The target was a thioredoxin-dependent peroxiredoxin from a Flavobacteriaceae bacterium: MLNLGDKVEEFEGFNQDGRKVKLSDYLDKNLILFFYPKASTPGCTLEACNLSEHFEDFQKKGYNVLGVSADSVERQKKFKEKFNLSYDLIADVDKKIIDQFGVFGEKQFMGKTHMGIYRTTFVISKQSVITQRIDKVKTKEHHSQIQIE

We began with this 92-residue minibinder: SRILRRYRRILSRLGRDDISPRERRRLLRRLKRLLEDSPPDDLSDDEMMELEDFYFYVVELIDSYDDQSGRPTRYERRAYRRFMRFAERHYN

The predicted pose of the binder on its target:
Amino acid sequence: MLNLGDKVEEFEGFNQDGRKVKLSDYLDKNLILFFYPKASTPGCTLEACNLSEHFEDFQKKGYNVLGVSADSVERQKKFKEKFNLSYDLIADVDKKIIDQFGVFGEKQFMGKTHMGIYRTTFVISKQSVITQRIDKVKTKEHHSQIQIE
Amino acid sequence: SRILRRYRRILSRLGRDDISPRERRRLLRRLKRLLEDSPPDDLSDDEMMELEDFYFYVVELIDSYDDQSGRPTRYERRAYRRFMRFAERHYN
């Protein structure tokens, strides 16, 4: 998993509209990049909506927001529209971005093992350096866990 | 099934506008225990992620409980309906 001080290499993917986007497209500001396990599930929805409610404040303070999961373009579009999310979602179906950040792996739940995305948020500077990693996301108040500097 | 009827009863009561804060907390704790005691068999990784997401959503509701309104939010009602459909697929 990438950590504080790591340089993030350029990546590309398709957003919820099927448009190709790159990391550098979002680095005109600092970037809040959050990984979520599955679009439209209750916890992921609460997390995404919390960030959307604070999106204007983040932008005023020099921060973009970008969400990433392995959901299809169509599912990301439905998620964004249904909950009126203010920012882009990347459909990382092949997990290329997810694997680059190291946020996919073995999880234990109810005595069983499964493979899944770790709910993780990175803050990335305009110079493409990780300045914060949040591993224990509080979905209802996630905005308050992010250090604005 | 018996498990399915327990989920249906708990989730229906959690969705009522007139639920008291004490009753809501009690039912959320019962829901948490039912999820822990009776997980479905043979779930795919994707289905496990969905179950896990709902479980921790319930945990967060219990931990962050604010009893002032007593009314379930639109989010809560949607979460309960989504999980009820999941349970109907996986518990007979």
């Amino acid at each position: 998993m990438l950590n504080l001080g790591d340089k993030v290499e350029e990546f590309e993917g398709f957003n919820q509209d099927g448009r190709k986007v790159k990391l550098s497209d979002y680095l005109d500001k600092n970037l809040i990049l959050f990984f979520y396990p599955k679009a439209s599930t209750p916890g992921c929805t609460l997390e995404a909506c919390n960030l959307s409610e604070h999106f204007e404040d983040f932008q005023k303070k020099g921060y973009n927001v970008l969400g990433v999961s392995a959901d299809s373009v169509e599912r990301q579009k439905k998620f964004k529209e249904k909950f009126n999310l203010s920012y882009d979602l990347i459909a990382d179906v092949d997990k290329k971005i997810i694997d680059q950040f190291g946020v996919f792996g073995e999880k234990q739940f109810m005595g069983k093992t499964h493979m899944g995305i770790y709910r993780t948020t990175f803050v990335i500077s305009k110079q493409s350096v990780i300045t914060q990693r949040i591993d224990k996301v509080k979905t209802k108040e996630h905005h308050s866990q992010i250090q604005i500097e | 099934s018996r498990i399915l009827r327990r989920y249906r009863r708990i989730l229906s009561r959690l969705g009522r506008d007139d639920i008291s804060p004490r009753e809501r907390r009690r039912l959320l704790r019962r829901l948490k225990r039912l999820l822990e005691d009776s997980p479905p068999d043979d779930l795919s990784d994707d289905e496990m992620m969905e179950l896990e997401d709902f479980y921790f959503y319930v945990v967060e509701l219990i931990d962050s409980y604010d009893d002032q309104s007593g009314r379930p939010t639109r989010y809560e009602r949607r979460a309960y309906r989504r999980f009820m459909r999941f349970a109907e697929r996986h518990y007979n």

Picture the site in two parts. The target's Pro37 to Cys49 ran from a loop into a helix, near Lys82 and Phe83. Alongside lay the strands and turn spanning Lys107 to Ile117. The binder's third helix bridged both parts, flanked by its second and fourth. Every structure and binding effect here came from computational prediction, with nothing measured at the bench.

## Candidate 1

First came Pro39→Glu and Asp42→Glu, in a binder loop. The proline had rested against target Met110, while the aspartate grazed target Lys112.

The prediction was essentially no change from the starting design, which remained the incumbent, our best so far. Binder Glu39 gained a salt bridge to target Lys112 as binder Asp41 lost its own, so perhaps one simply replaced the other.

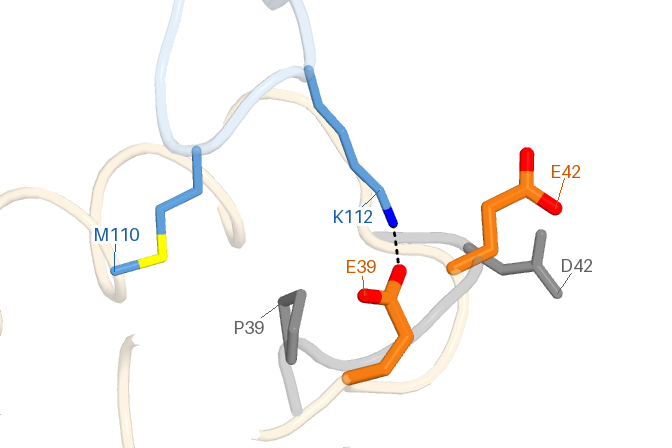
Pro39→Glu and Asp42→Glu, old side chains gray and new ones orange, with target Met110 and Lys112 in blue. These views use one predicted model apiece and draw its polar contacts as dashes; only those that persist from model to model count as bonds in the text.

## Candidate 2

Asp46→Leu and Asp53→Gln removed two third-helix charges. Asp46 had paired with target Lys38. Asp53 had paired with target Arg119 and hydrogen-bonded to target Thr41 and the Gly43 and Cys44 backbone.

Predicted affinity fell sharply versus the incumbent, and no reliable binding arrangement emerged. Asp53's network probably needed a short, charged side chain, though either swap could have been responsible.

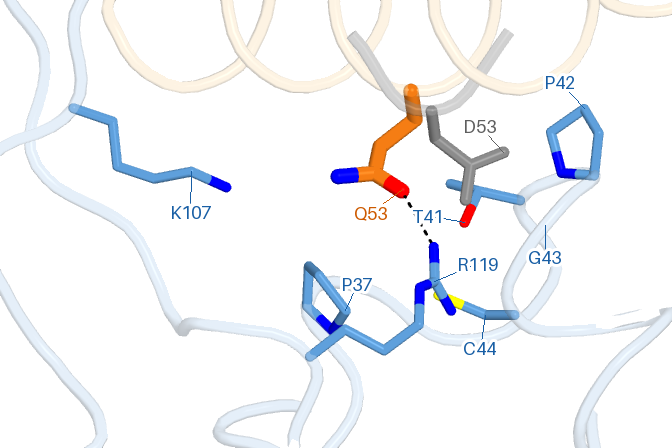
Asp53→Gln, with target Thr41, Gly43, Cys44 and Arg119.

## Candidate 3

Next were Glu36→Asp and Met49→Tyr. The glutamate had touched target Met110, and the methionine target Pro37 and Gly116.

This variant's computed affinity came out behind the incumbent's. Asp36 scarcely reached Met110. Tyr49 hydrogen-bonded to target Arg119, but binder Asp45 lost target His114 and Met115, and binder Asp41 lost its salt bridge. The bulky ring may have displaced its neighbours.

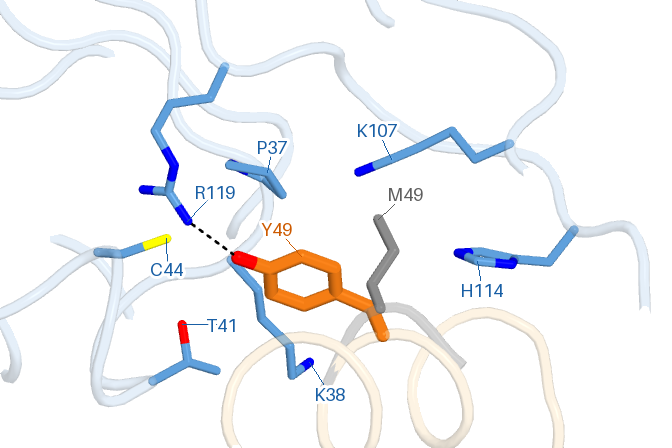
Met49→Tyr, with target Pro37, Lys38 and Arg119.

## Candidate 4

Glu36→Arg reversed the charge beside target Met110, and Asp41→Leu replaced the salt-bridge partner of target Lys112.

Modelled binding showed no real change, so the incumbent stayed. Arg36 still lay against Met110, Leu41 found no lasting partner, and binder Glu52 gained a hydrogen bond to target His114. The loop's salt bridge looked dispensable here.

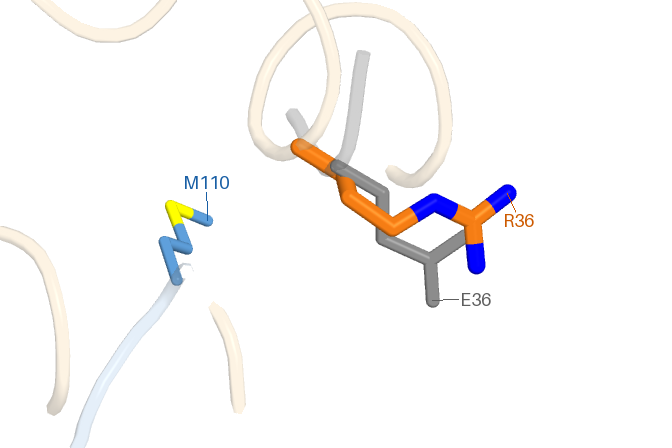
Glu36→Arg, beside target Met110.

## Candidate 5

Then came Glu52→Asp and Glu60→Gly. Glu52 had engaged target Lys107 and Phe109, while Glu60 hydrogen-bonded to target Thr139 and Lys140.

Predicted affinity was retained, without unseating the incumbent. Asp52 kept both partners, suggesting that either acid could serve. Gly60 gave up the hydrogen bonds and binder Asp46 lost its salt bridge, losses that new packing elsewhere may have offset.

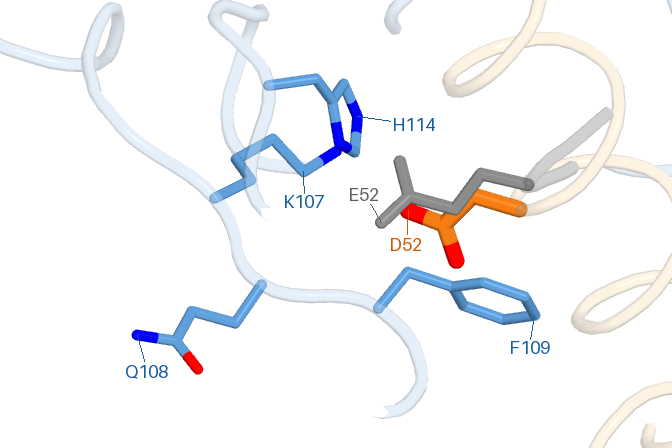
Glu52→Asp, with target Lys107 and Phe109.

## Candidate 6

Met49→Gln was paired with Tyr75→His. The methionine had sat against target Pro37 and Gly116, and the fourth-helix tyrosine against target Cys49 and Phe83.

Computed affinity came out ahead, and both swaps passed into a new incumbent. Gln49 kept methionine's contacts and added a hydrogen bond to the target's Ile117 backbone. His75 bonded to the target's Pro42 backbone and touched its Thr45 and Leu46. Satisfying backbone groups without adding bulk plausibly helped, though neither swap was tested alone.

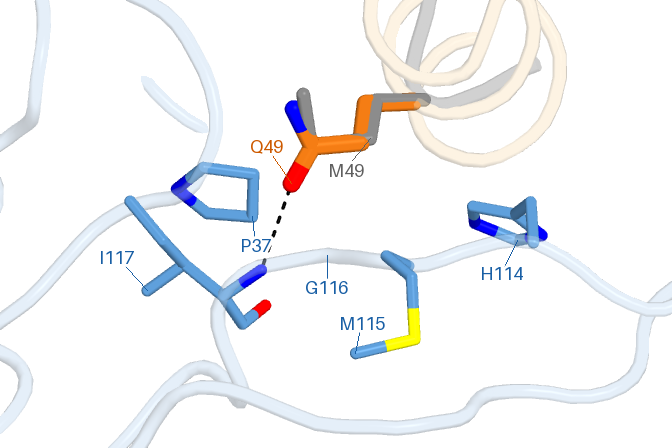
Met49→Gln, with target Pro37, Gly116 and Ile117.

## Candidate 7

Glu60→Leu and Arg78→Phe followed. Glu60 had bonded to target Thr139 and Lys140, while Arg78 leaned on target Phe83, near the like charge of target Lys82.

The prediction was level with the incumbent, which stayed. Leu60 only skimmed the target, while Phe78 settled against Lys82 and Phe83. Relieving repulsion may have balanced the lost bonds, or neither mattered much.

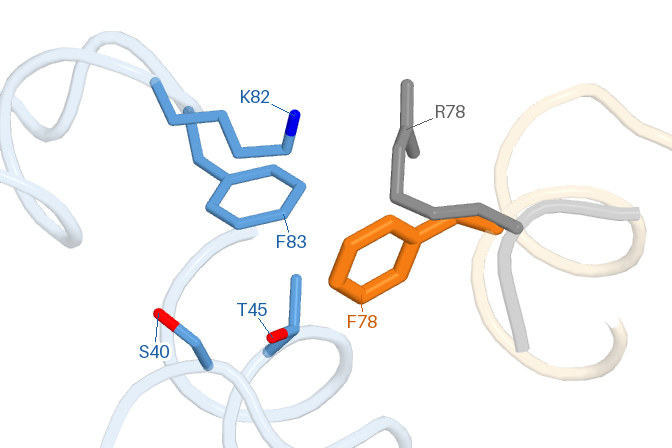
Arg78→Phe, with target Lys82 and Phe83.

## Candidate 8

Glu36→Ile and Pro39→Leu changed two residues that had touched target Met110, the proline by now only faintly.

Expected affinity diminished versus the incumbent. Ile36 still met Met110, and Leu39 reached target Lys112, so the contacts offered no clear explanation.

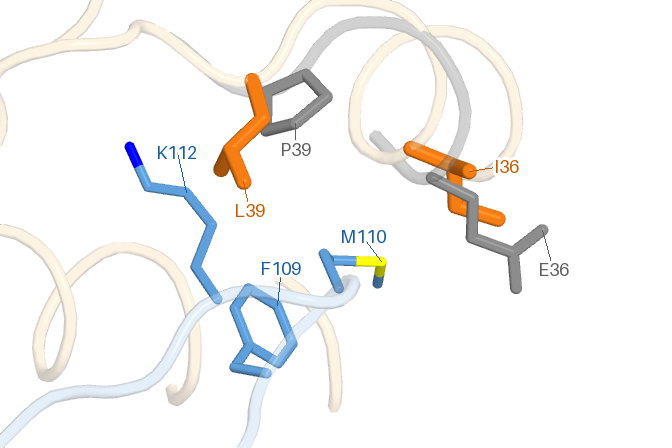
Pro39→Leu and Glu36→Ile, with target Phe109, Met110 and Lys112.

## Candidate 9

Glu36→Ile returned, now with Pro40→Trp. Glu36 had contacted target Met110, and Pro40 had made a backbone hydrogen bond with target Lys112.

Modelled affinity came out far behind the incumbent's, and the binder could not be placed with confidence. Trading rigid proline for bulky tryptophan may have reshaped the loop, although Ile36 had now appeared in two setbacks.

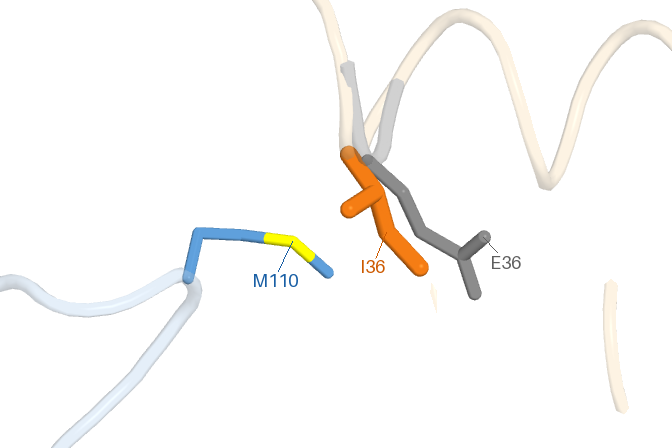
Glu36→Ile, laid onto the incumbent's pose beside target Met110.

## Candidate 10

Here the swaps were Asp41→Ser and His75→Gln. Asp41 had paired with target Lys112, and His75 had nestled among target Pro42, Thr45 and Leu46.

The prediction was a large regression from the incumbent. Ser41 hardly reached Lys112, Gln75 kept only Thr45, and binder Asp45 lost target His114. Since replacing Asp41 had been tolerated earlier, losing the histidine ring seemed the likelier cause.

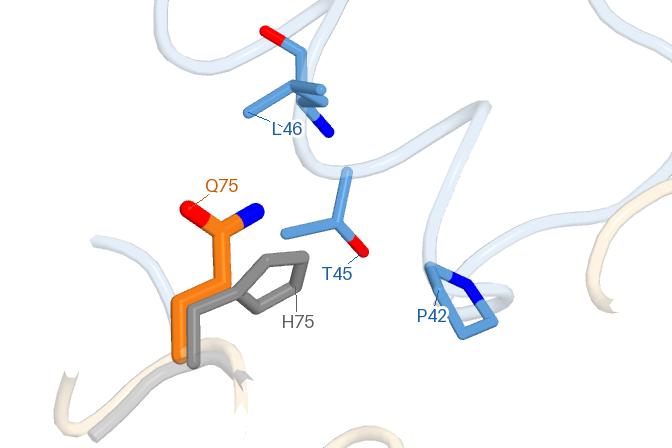
His75→Gln, with target Pro42, Thr45 and Leu46.

## Candidate 11

Asp41→Leu and His75→Asn revisited the same binder residues, partners of target Lys112 and the patch around target Pro42.

Computed affinity dropped steeply versus the incumbent, leaving no trustworthy complex to inspect. Leu41 had been tolerated in candidate 4, so suspicion again fell on position 75, where an amide perhaps could not fill a ring's place.

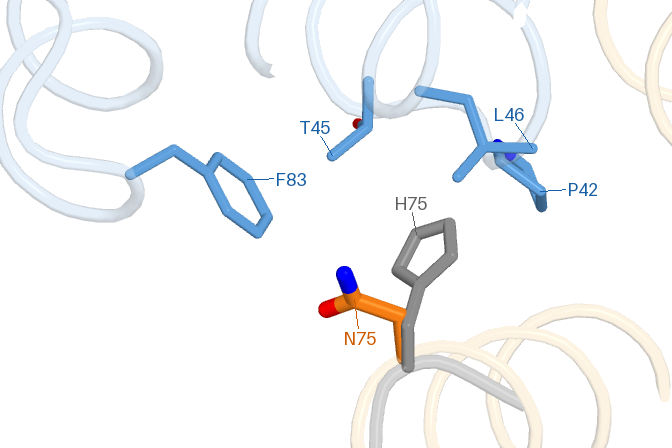
His75→Asn, laid onto the incumbent's pose with target Pro42, Thr45, Leu46 and Phe83.

## Candidate 12

Asp46→Asn neutralised the partner of target Lys38, and Arg78→Val shortened the residue beside target Lys82 and Phe83.

Set against the incumbent, predicted affinity came out behind. Each new residue merely brushed its lysine, while binder Gln49 lost target Pro37 and binder His75 lost target Pro42. A missing salt bridge and valine's short reach could both have contributed.

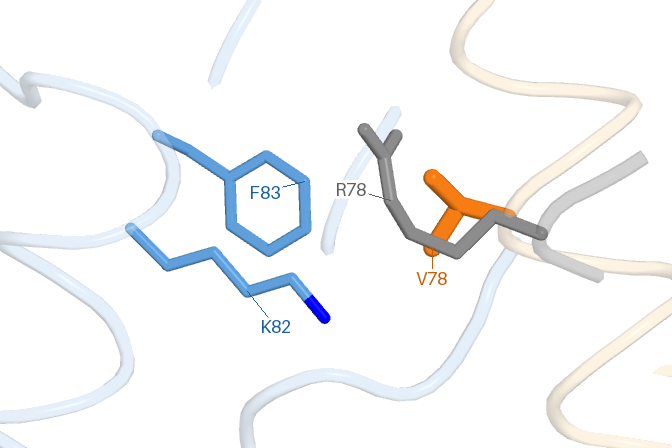
Arg78→Val, with target Lys82 and Phe83.

## Candidate 13

Arg78→Tyr and Arg82→Tyr lay one turn apart on the binder's fourth helix. The first arginine had touched target Phe83, close to target Lys82, and the second target Thr41.

The prediction was an improvement, and both tyrosines joined the incumbent. Tyr78 hydrogen-bonded to the target's Ser40 backbone and contacted its Thr45, Lys82 and Phe83. Tyr82 covered target Ser40 through Pro42. Binder Phe54 also reached Pro42, which binder His75 left as it gained target Cys49. Broader packing and less repulsion probably helped, with the credit belonging to the pair.

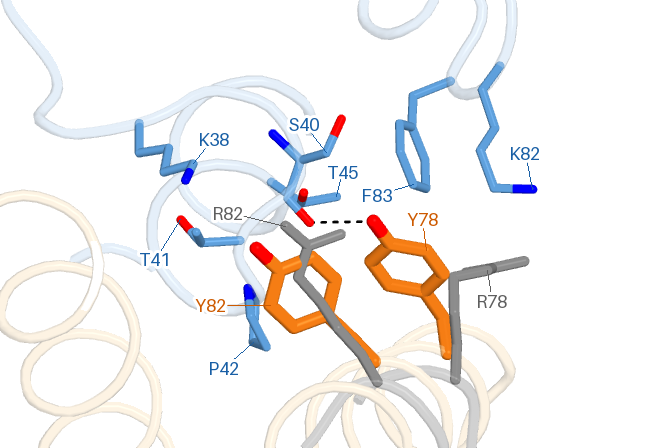
Arg78→Tyr and Arg82→Tyr, with target Ser40, Thr41, Pro42, Lys82 and Phe83.

## Candidate 14

Leu51→Asp came with Glu60→Ala. The leucine had lain against target Phe109, and the glutamate had bonded to target Thr139 and Lys140.

Expected affinity was greatly diminished versus the incumbent, with no dependable placement of the binder. Position 60 had accepted glycine and leucine, so the likelier problem was putting a charge against a hydrophobic ring.

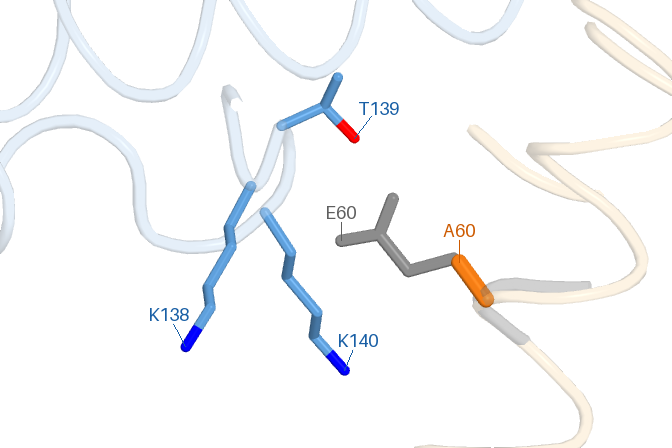
Glu60→Ala, laid onto the incumbent's pose with target Lys138, Thr139 and Lys140.

## Candidate 15

Asp45→Lys and Glu52→Lys reversed two charges. Asp45 had held target His114 and Met115, and Glu52 had formed a salt bridge with target Lys107.

Modelled affinity trailed the incumbent's by a wide margin. Binder Lys45 made no stable contact, and binder Lys52 faced the like charge of Lys107. Binder Gln49 lost its backbone bond, and binder Glu50 its salt bridge to target Lys38. Repulsion plausibly loosened the helix.

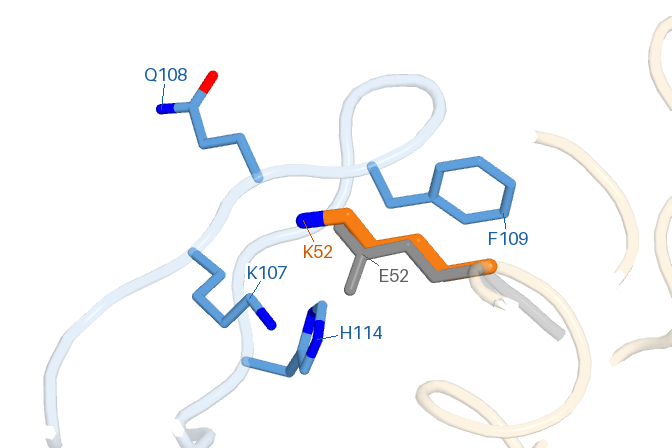
Glu52→Lys, with target Lys107, Phe109 and His114.

## Candidate 16

Tyr78→Phe removed a hydroxyl and Ala79→Ser added one. The tyrosine had bonded to the target's Ser40 backbone, and the alanine had touched target Pro42.

The prediction was a large step back from the incumbent. Phe78 kept target Lys82 and Phe83 but lost Ser40 and Thr45. Ser79 still met Pro42, and both salt bridges to target Lys38 vanished. Tyrosine's hydroxyl may have anchored the helix, though a polar serine against proline could also have hurt.

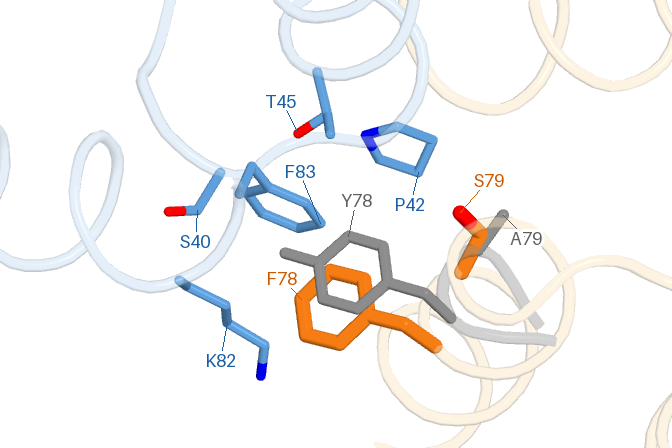
Tyr78→Phe and Ala79→Ser, with target Ser40, Pro42, Thr45, Lys82 and Phe83.

## What this target wanted

The best design was candidate 13, carrying Met49→Gln, Tyr75→His, Arg78→Tyr and Arg82→Tyr. It had a confidently modelled interface and was predicted to bind far better than the start: SRILRRYRRILSRLGRDDISPRERRRLLRRLKRLLEDSPPDDLSDDEMQELEDFYFYVVELIDSYDDQSGRPTRHERYAYRYFMRFAERHYN

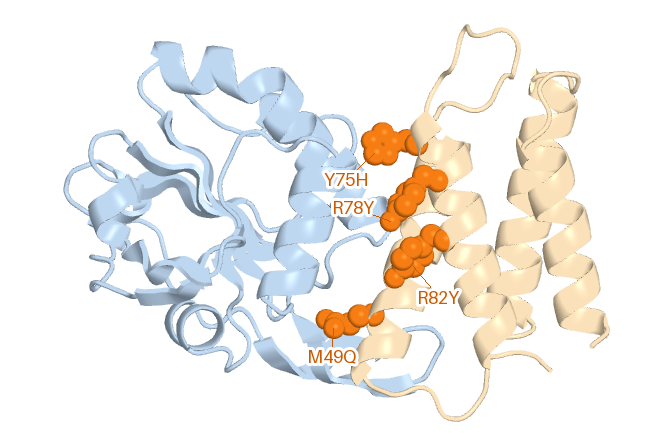
The final complex, target pale blue and binder pale orange, with side chains that differ from the start as orange spheres.

So what should you take away? Because swaps came in pairs, lessons about single positions remained inferences. On the binder's third helix, the predictions favoured acids at 46, 50, 52 and 53, facing target Lys38, Lys107 and Arg119. They also favoured Asp45 and Gln49 bonding to target backbone, and hydrophobic Leu51 against target Phe109. On the fourth helix, they preferred a ring at 75, tyrosines at 78 and 82, and small, nonpolar Ala79, all gathered around target Ser40 to Leu46.

Binder position 60 appeared forgiving, and swaps from 36 to 42 brought no predicted gain. The predictions argued against lysines facing the target's strands, a charge at 51, amides at 75, large aromatics at 40 or 49, and stripping away the acids at 46 and 53.